# Designing a minibinder for a Bartonella RelE/ParE toxin

The surface this binder covers runs from a helix, through a loop, onto neighboring strands, mixing hydrophobic side chains with polar groups. It belongs to a type II toxin-antitoxin system RelE/ParE family toxin from an unclassified Bartonella.

Target sequence: MAYQLTPQAEQDLEEIWHFGAQTWSENQADKYLDELVSVFELISIMPNLAPLRHNFEPPVHIHVHHQHVIIYNLVGENIVIIRILGGKQNWPVLLKELDF

Starting binder, a helical protein of 88 residues: MDEDFEEEFEEFLEELEELFRAYAGRPIEELLDAAGAFINAFLERFLGDDVDAEEEEEVQDRAFDALERLAARFRPENAEEFRRLFRR

Modelled complex:
């Protein structure tokens, strides 16, 4: 399957990179970004690996990677990466306020 | 993880091995899809809706290690592909 990022997920990646660059280094931020992209590729190969979470509307898949959760759904033959949020963010509340 | 979890995980590994036997000769994509569903079902039983990210990632890592070992035994022609896919 192919994957796509929503505009919000693209912004999430930019914020993650910026935080990493300010906190550690640009080289470390680049490496972590590459790692996240590798996770998107894994999700594309095994899209049902992460459980579908029915307590959200609409239900979403949530994959955990280090300090982040990757929130995605399957749309037709594509994976749509909806958000990439920090593990301490209140993502259940944030997702309920969003219209997917 | 506690001892009850470890017993459940051992049973899950036995089920995963049976999956590799049942999918013998099938395209690797079908096996990977089915394996993902098995891991998903185990995570749903173990973690529920109250996700501890550190525990979920540890369980996922252990499941991926098992997939690599099972691939080496049952699908040696695909073993490198499994290792590449689950490199962490």
């Amino acid at each position: 399957m192919a994957y796509q990022l929503t505009p919000q997920a693209e912004q999430d990646l930019e914020e993650i990179w910026h935080f990493g660059a300010q906190t550690w280094s640009e080289n470390q931020a680049d490496k972590y970004l590459d790692e996240l992209v590798s996770v998107f590729e894994l999700i594309s190969i095994m899209p049902n690996l992460a459980p579908l979470r029915h307590n959200f509307e609409p239900p979403v898949h949530i994959h955990v990677h280090h300090q982040h959760v990757i929130i995605y759904n399957l749309v037709g033959e594509n994976i749509v990466i909806i958000r990439i949020l920090g593990g301490k963010q209140n993502w259940p509340v944030l997702l309920k306020e969003l219209d997917f | 993880m506690d001892e009850d979890f470890e017993e459940e995980f051992e049973e899950f590994l036995e089920e995963l091995e049976e999956l590799f036997r049942a999918y013998a000769g099938r395209p690797i994509e079908e096996l990977l899809d089915a394996a993902g569903a098995f891991i998903n079902a185990f995570l749903e039983r173990f973690l529920g809706d109250d996700v501890d990210a550190e525990e979920e990632e540890e369980v996922q890592d252990r499941a991926f290690d098992a997939l690599e070992r099972l691939a080496a035994r049952f699908r040696p022609e695909n073993a490198e592909e499994f290792r590449r896919l689950f490199r962490r």

All structures and all shifts in binding described here are computed, and none has been checked by measurement. Each trial changes the binder and is compared with the baseline, the best design up to that point.

## Trial 1: V51F

What does V51F do in a binder loop? Predicted binding is stronger. Valine only grazes target R53, whereas phenylalanine packs against R53, I62, V64, V69 and W91. The ring probably fills a largely hydrophobic patch beyond valine's reach. This design becomes the baseline.

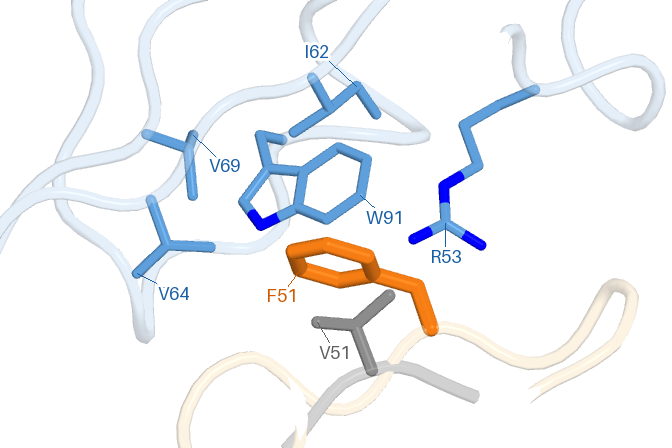
V51F with target R53, I62, V64, V69 and W91; close-ups show the old side chain in gray, the new one in orange and target residues in blue. Dashes in these pictures mark polar contacts in a single prediction; a bond that most other predictions lack is treated as absent in the text.

## Trial 2: E7A/F64L

How does E7A/F64L fare? Predicted binding is weaker. Binder position 7 has no lasting target contact either way. In helix 3, binder F64 rests on target L42 and L49, but leucine reaches only L49. Reduced hydrophobic coverage is a plausible cause, though neither change is tested alone.

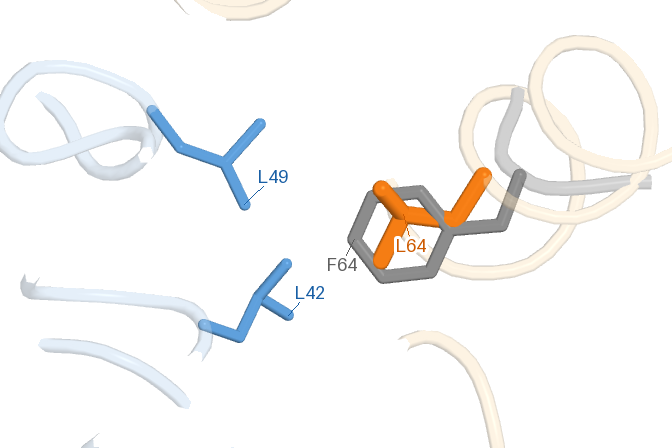
F64L with target L42 and L49.

## Trial 3: L47F/E56V

What follows from L47F/E56V? Predicted binding is improved. Binder loop position 47, previously out of contact, now hydrogen-bonds to target R53 through its backbone. In helix 3, position 56 trades a salt bridge with R53 for packing on target V64.

Binder D49 also gains contact with target N55, and binder Q60 bonds to the backbone of target V64. The region may settle more closely as a whole. Both changes join the baseline.

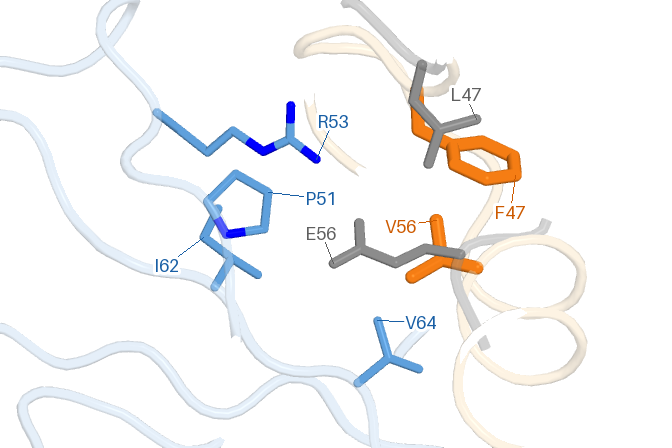
E56V and L47F with target P51, R53, I62 and V64.

## Trial 4: V56S

What happens with V56S? Predicted binding is much weaker. Serine loses valine's packing on target V64, and the hydrogen bonds from binder F47 and Q60 disappear too. This single change suggests that a nonpolar contact here steadies the neighboring polar ones.

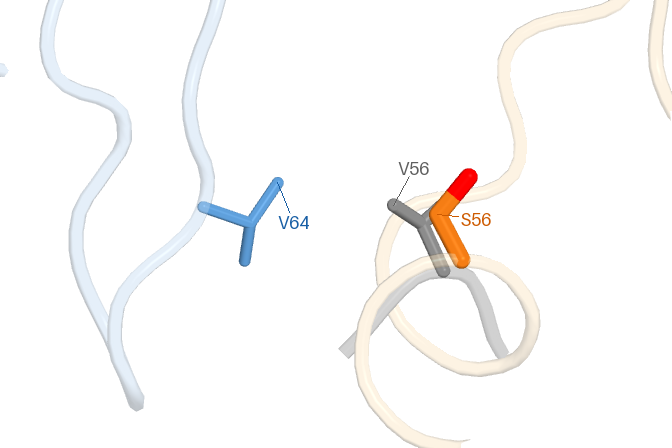
V56S with target V64.

## Trial 5: V56P/L85I

Where does V56P/L85I lead? It is predicted to weaken binding greatly. In helix 4, isoleucine keeps the contact that binder L85 makes with target I45. Proline, however, loses target V64, and binder L43, F47 and D49 each lose a contact. Lacking a backbone NH, proline may distort helix 3, although L85I could contribute.

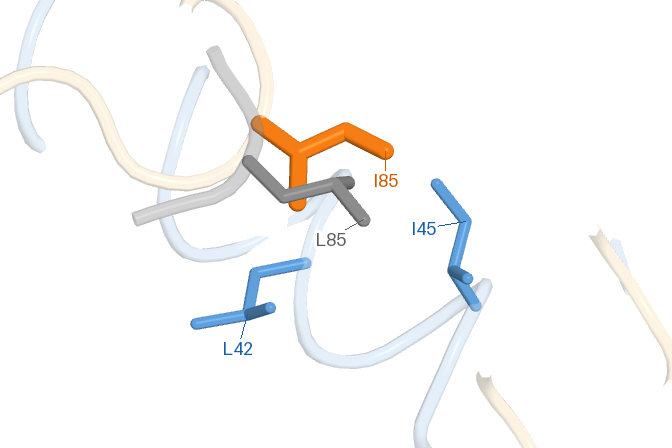
L85I with target L42 and I45.

## Trial 6: L43M/F86W

What is the effect of L43M/F86W? Predicted binding is sharply reduced. In helix 2, binder L43 packs on target P51, which methionine merely brushes. In helix 4, binder F86 packs on target L42 and M46, while tryptophan holds neither. Both replacements are hydrophobic, so shape is the likelier problem.

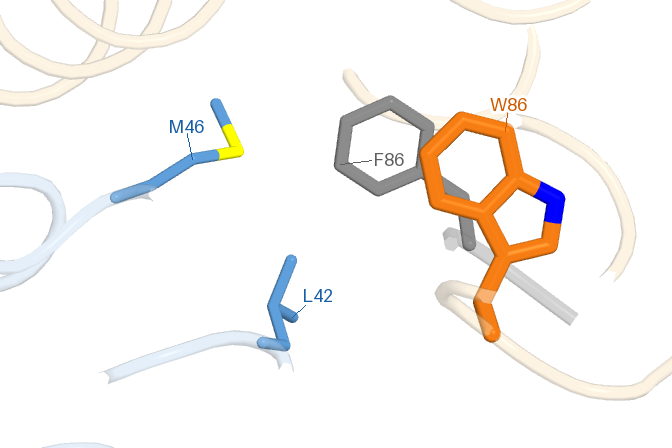
F86W with target L42 and M46.

## Trial 7: D49H/E57N

How does D49H/E57N affect binding? Predicted binding is far weaker. Binder loop residue D49 forms a salt bridge with target R53 and packs on R53 and N55; histidine retains only N55.

In helix 3, binder E57 packs on target V64 and H65 and hydrogen-bonds to H66, including its backbone. The shorter asparagine keeps only V64. Removing both carboxylates probably costs important polar pairings, in unknown shares.

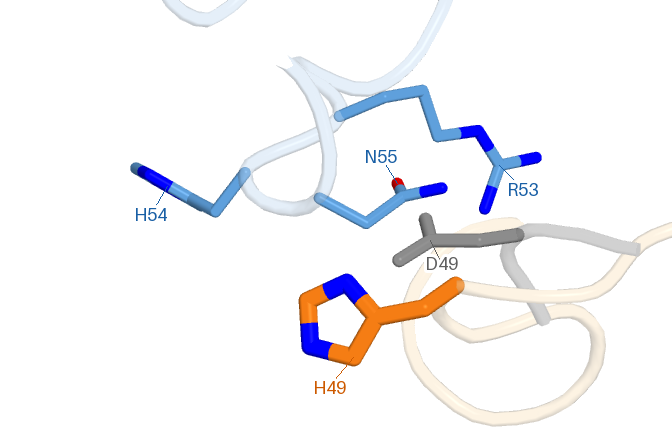
D49H with target R53, H54 and N55.

## Trial 8: L43I/F47L

What comes of L43I/F47L? Predicted binding is greatly reduced. Isoleucine, which branches nearer the backbone than leucine, loses target P51. Restoring leucine at binder position 47 removes the backbone bond to target R53, and binder D49, V56 and Q60 also lose contacts. Phenylalanine may help shape the loop, but L43I prevents a clean test.

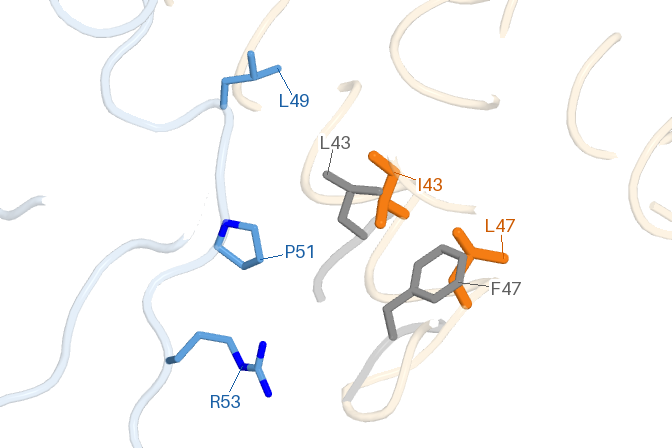
L43I and F47L with target L49, P51 and R53.

## Trial 9: N40G/E54D

What does N40G/E54D bring? The pair is predicted to strengthen binding. In helix 2, binder N40 hydrogen-bonds to the backbone of target N48 and A50 and packs on N48 and P51; glycine only skims this stretch. In helix 3, position 54 loses a faint contact with target K88.

Binder L32 regains target I45, so helix 2 may sit more comfortably, but the contacts do not clearly explain the gain. Both changes are carried into the baseline.

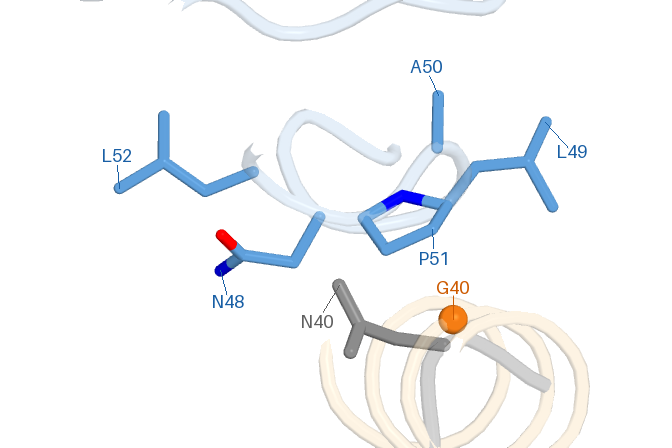
N40G with target N48, L49, A50, P51 and L52.

## Trial 10: F51H

How does F51H compare? Predicted binding is much weaker. Binder F51 packs on target R53, I62, V64 and W91, whereas histidine just grazes R53. Binder L32, L43 and F47 lose contacts as well. Together with the valine result, this suggests the patch needs both bulk and hydrophobicity.

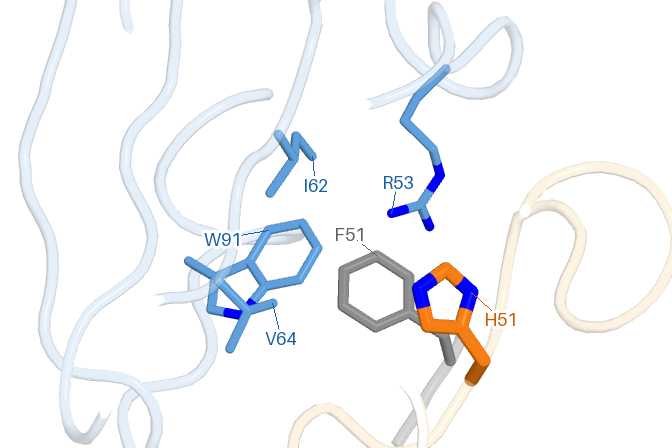
F51H with target R53, I62, V64 and W91.

## Trial 11: E57Y/R88V

What results from E57Y/R88V? Predicted binding is reduced. Tyrosine keeps glutamate's packing on target V64 and H65, adds packing on H66 and retains a hydrogen bond to it, but loses the bond to its backbone. At the binder's tail, valine reaches target S38, V39 and H65, where arginine has no lasting contact. The new packing may not repay the lost backbone bond and charge.

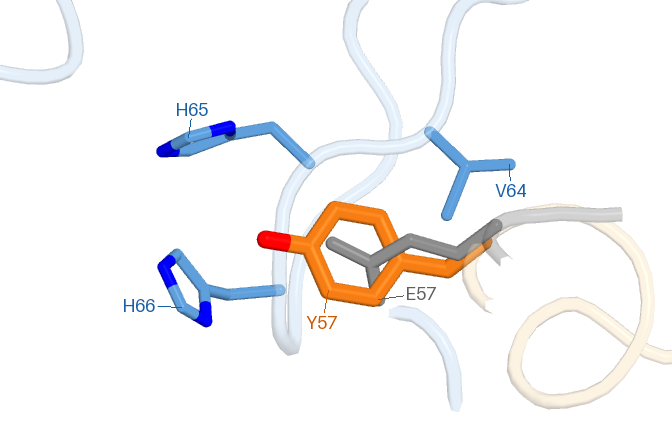
E57Y with target V64, H65 and H66.

## Trial 12: G36S/F86M

How does the design respond to G36S/F86M? Predicted binding is weaker. In helix 2, binder G36 lightly touches target M46, N48 and L49; serine hydrogen-bonds to their backbones and packs on M46. Meanwhile, methionine at position 86 only brushes target L42 and M46, and binder F51 loses target V64. Lost packing or crowding by serine could be responsible.

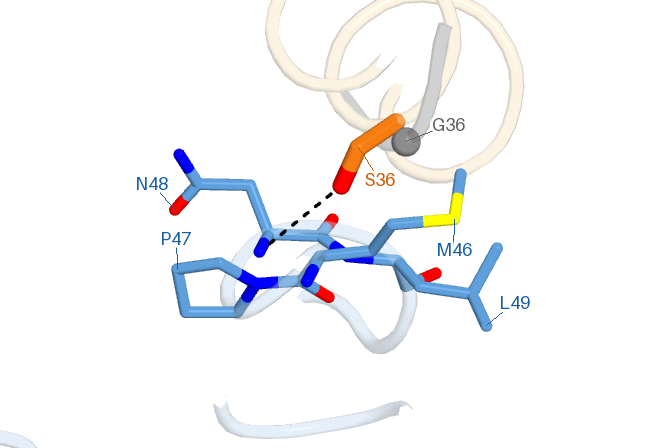
G36S with target M46, P47, N48 and L49.

## Trial 13: E57Y/L85I

What about E57Y/L85I? The pair is predicted to weaken binding. Tyrosine again loses the bond to the backbone of target H66. Isoleucine still packs on target I45, while binder L32 loses target M46. Two weaker predictions with different partners cast suspicion on E57Y without isolating it.

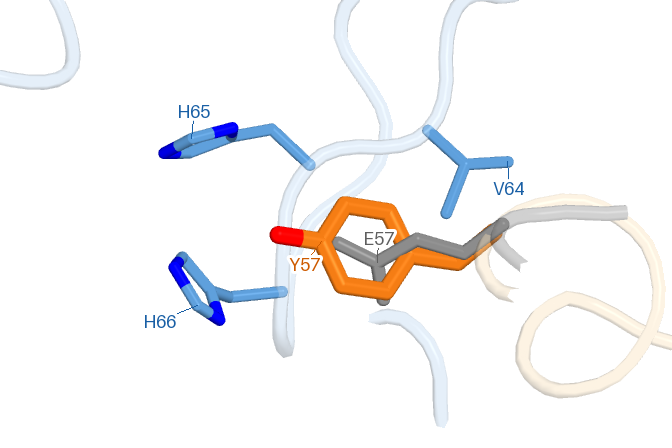
E57Y with target V64, H65 and H66.

## Trial 14: G36M/E44S

What does G36M/E44S do in helix 2? Predicted binding is far weaker. The model cannot place this binder reliably, so its new contacts are unknown. In the baseline, binder G36 lies beside the target loop and binder E44 packs on target P51. Methionine might crowd that loop, and serine might fall short of P51.

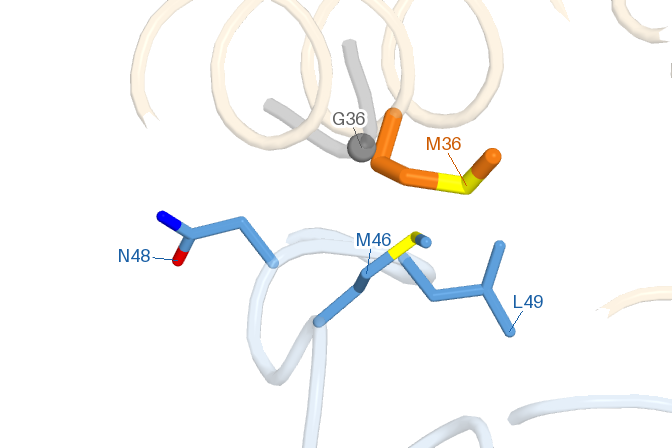
G36M with target M46, N48 and L49.

## Trial 15: A53V/F86L

Where does A53V/F86L leave the design? Predicted binding is essentially unchanged. In helix 3, valine keeps alanine's contact with target V64 and adds target G87. Leucine at position 86 makes only glancing contact with target L42 and M46. A gain may offset a loss, or both changes may matter little. The baseline stays.

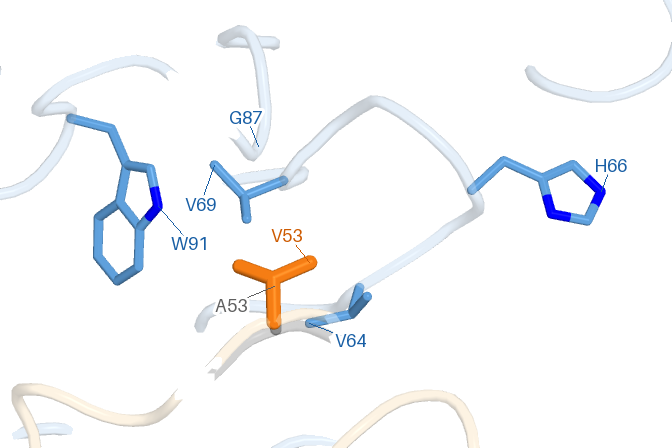
A53V with target V64, H66, V69, G87 and W91.

## Trial 16: A37M/R87F

How does A37M/R87F turn out? Predicted binding is about the same. In helix 2, methionine packs on target N48, which alanine only grazes. In the tail, phenylalanine packs on target E35, S38, V39 and H65, where arginine has no stable contact. The added contacts bring no evident benefit, and neither change is kept.

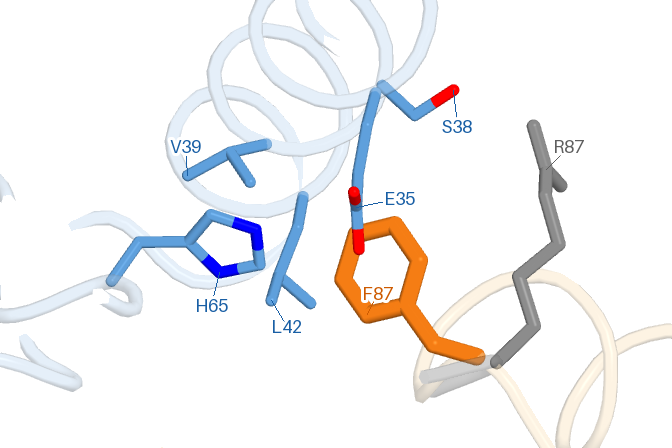
R87F with target E35, S38, V39, L42 and H65.

## The final design

The best design comes from trial 9 and carries N40G/L47F/V51F/E54D/E56V. Its predicted binding is much stronger than that of the starting binder, and its interface is modelled with confidence.

Final sequence: MDEDFEEEFEEFLEELEELFRAYAGRPIEELLDAAGAFIGAFLERFFGDDFDADEVEEVQDRAFDALERLAARFRPENAEEFRRLFRR

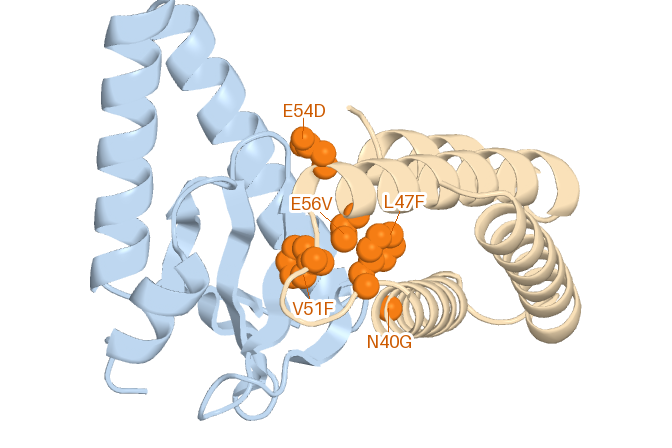
The final complex, with the target in pale blue, the binder in pale orange and side chains that differ from the start as orange spheres.

## What this target wants

The predictions most clearly favor a large hydrophobic ring at binder position 51, against target R53, I62, V64 and W91, and a compact nonpolar valine at binder position 56, against target V64. Small polar serine at 56 and histidine at 51 each weaken predicted binding greatly on their own.

The remaining preferences rest on paired changes. The predictions favor acidic binder D49 facing target R53, and binder E57 reaching the backbone of target H66, with F47 in the binder loop. They also favor binder L43 on target P51, binder F64 on target L49 and binder L85 on target I45. Binder F86 packs best on target L42 and M46, although leucine is tolerated alongside A53V. Glycine is favored at binder positions 36 and 40, beside the target loop.

The predictions argue against proline at binder position 56, bulk at 36 and replacing either D49 or E57. Extra contacts from the binder's tail bring no predicted gain in the combinations tried.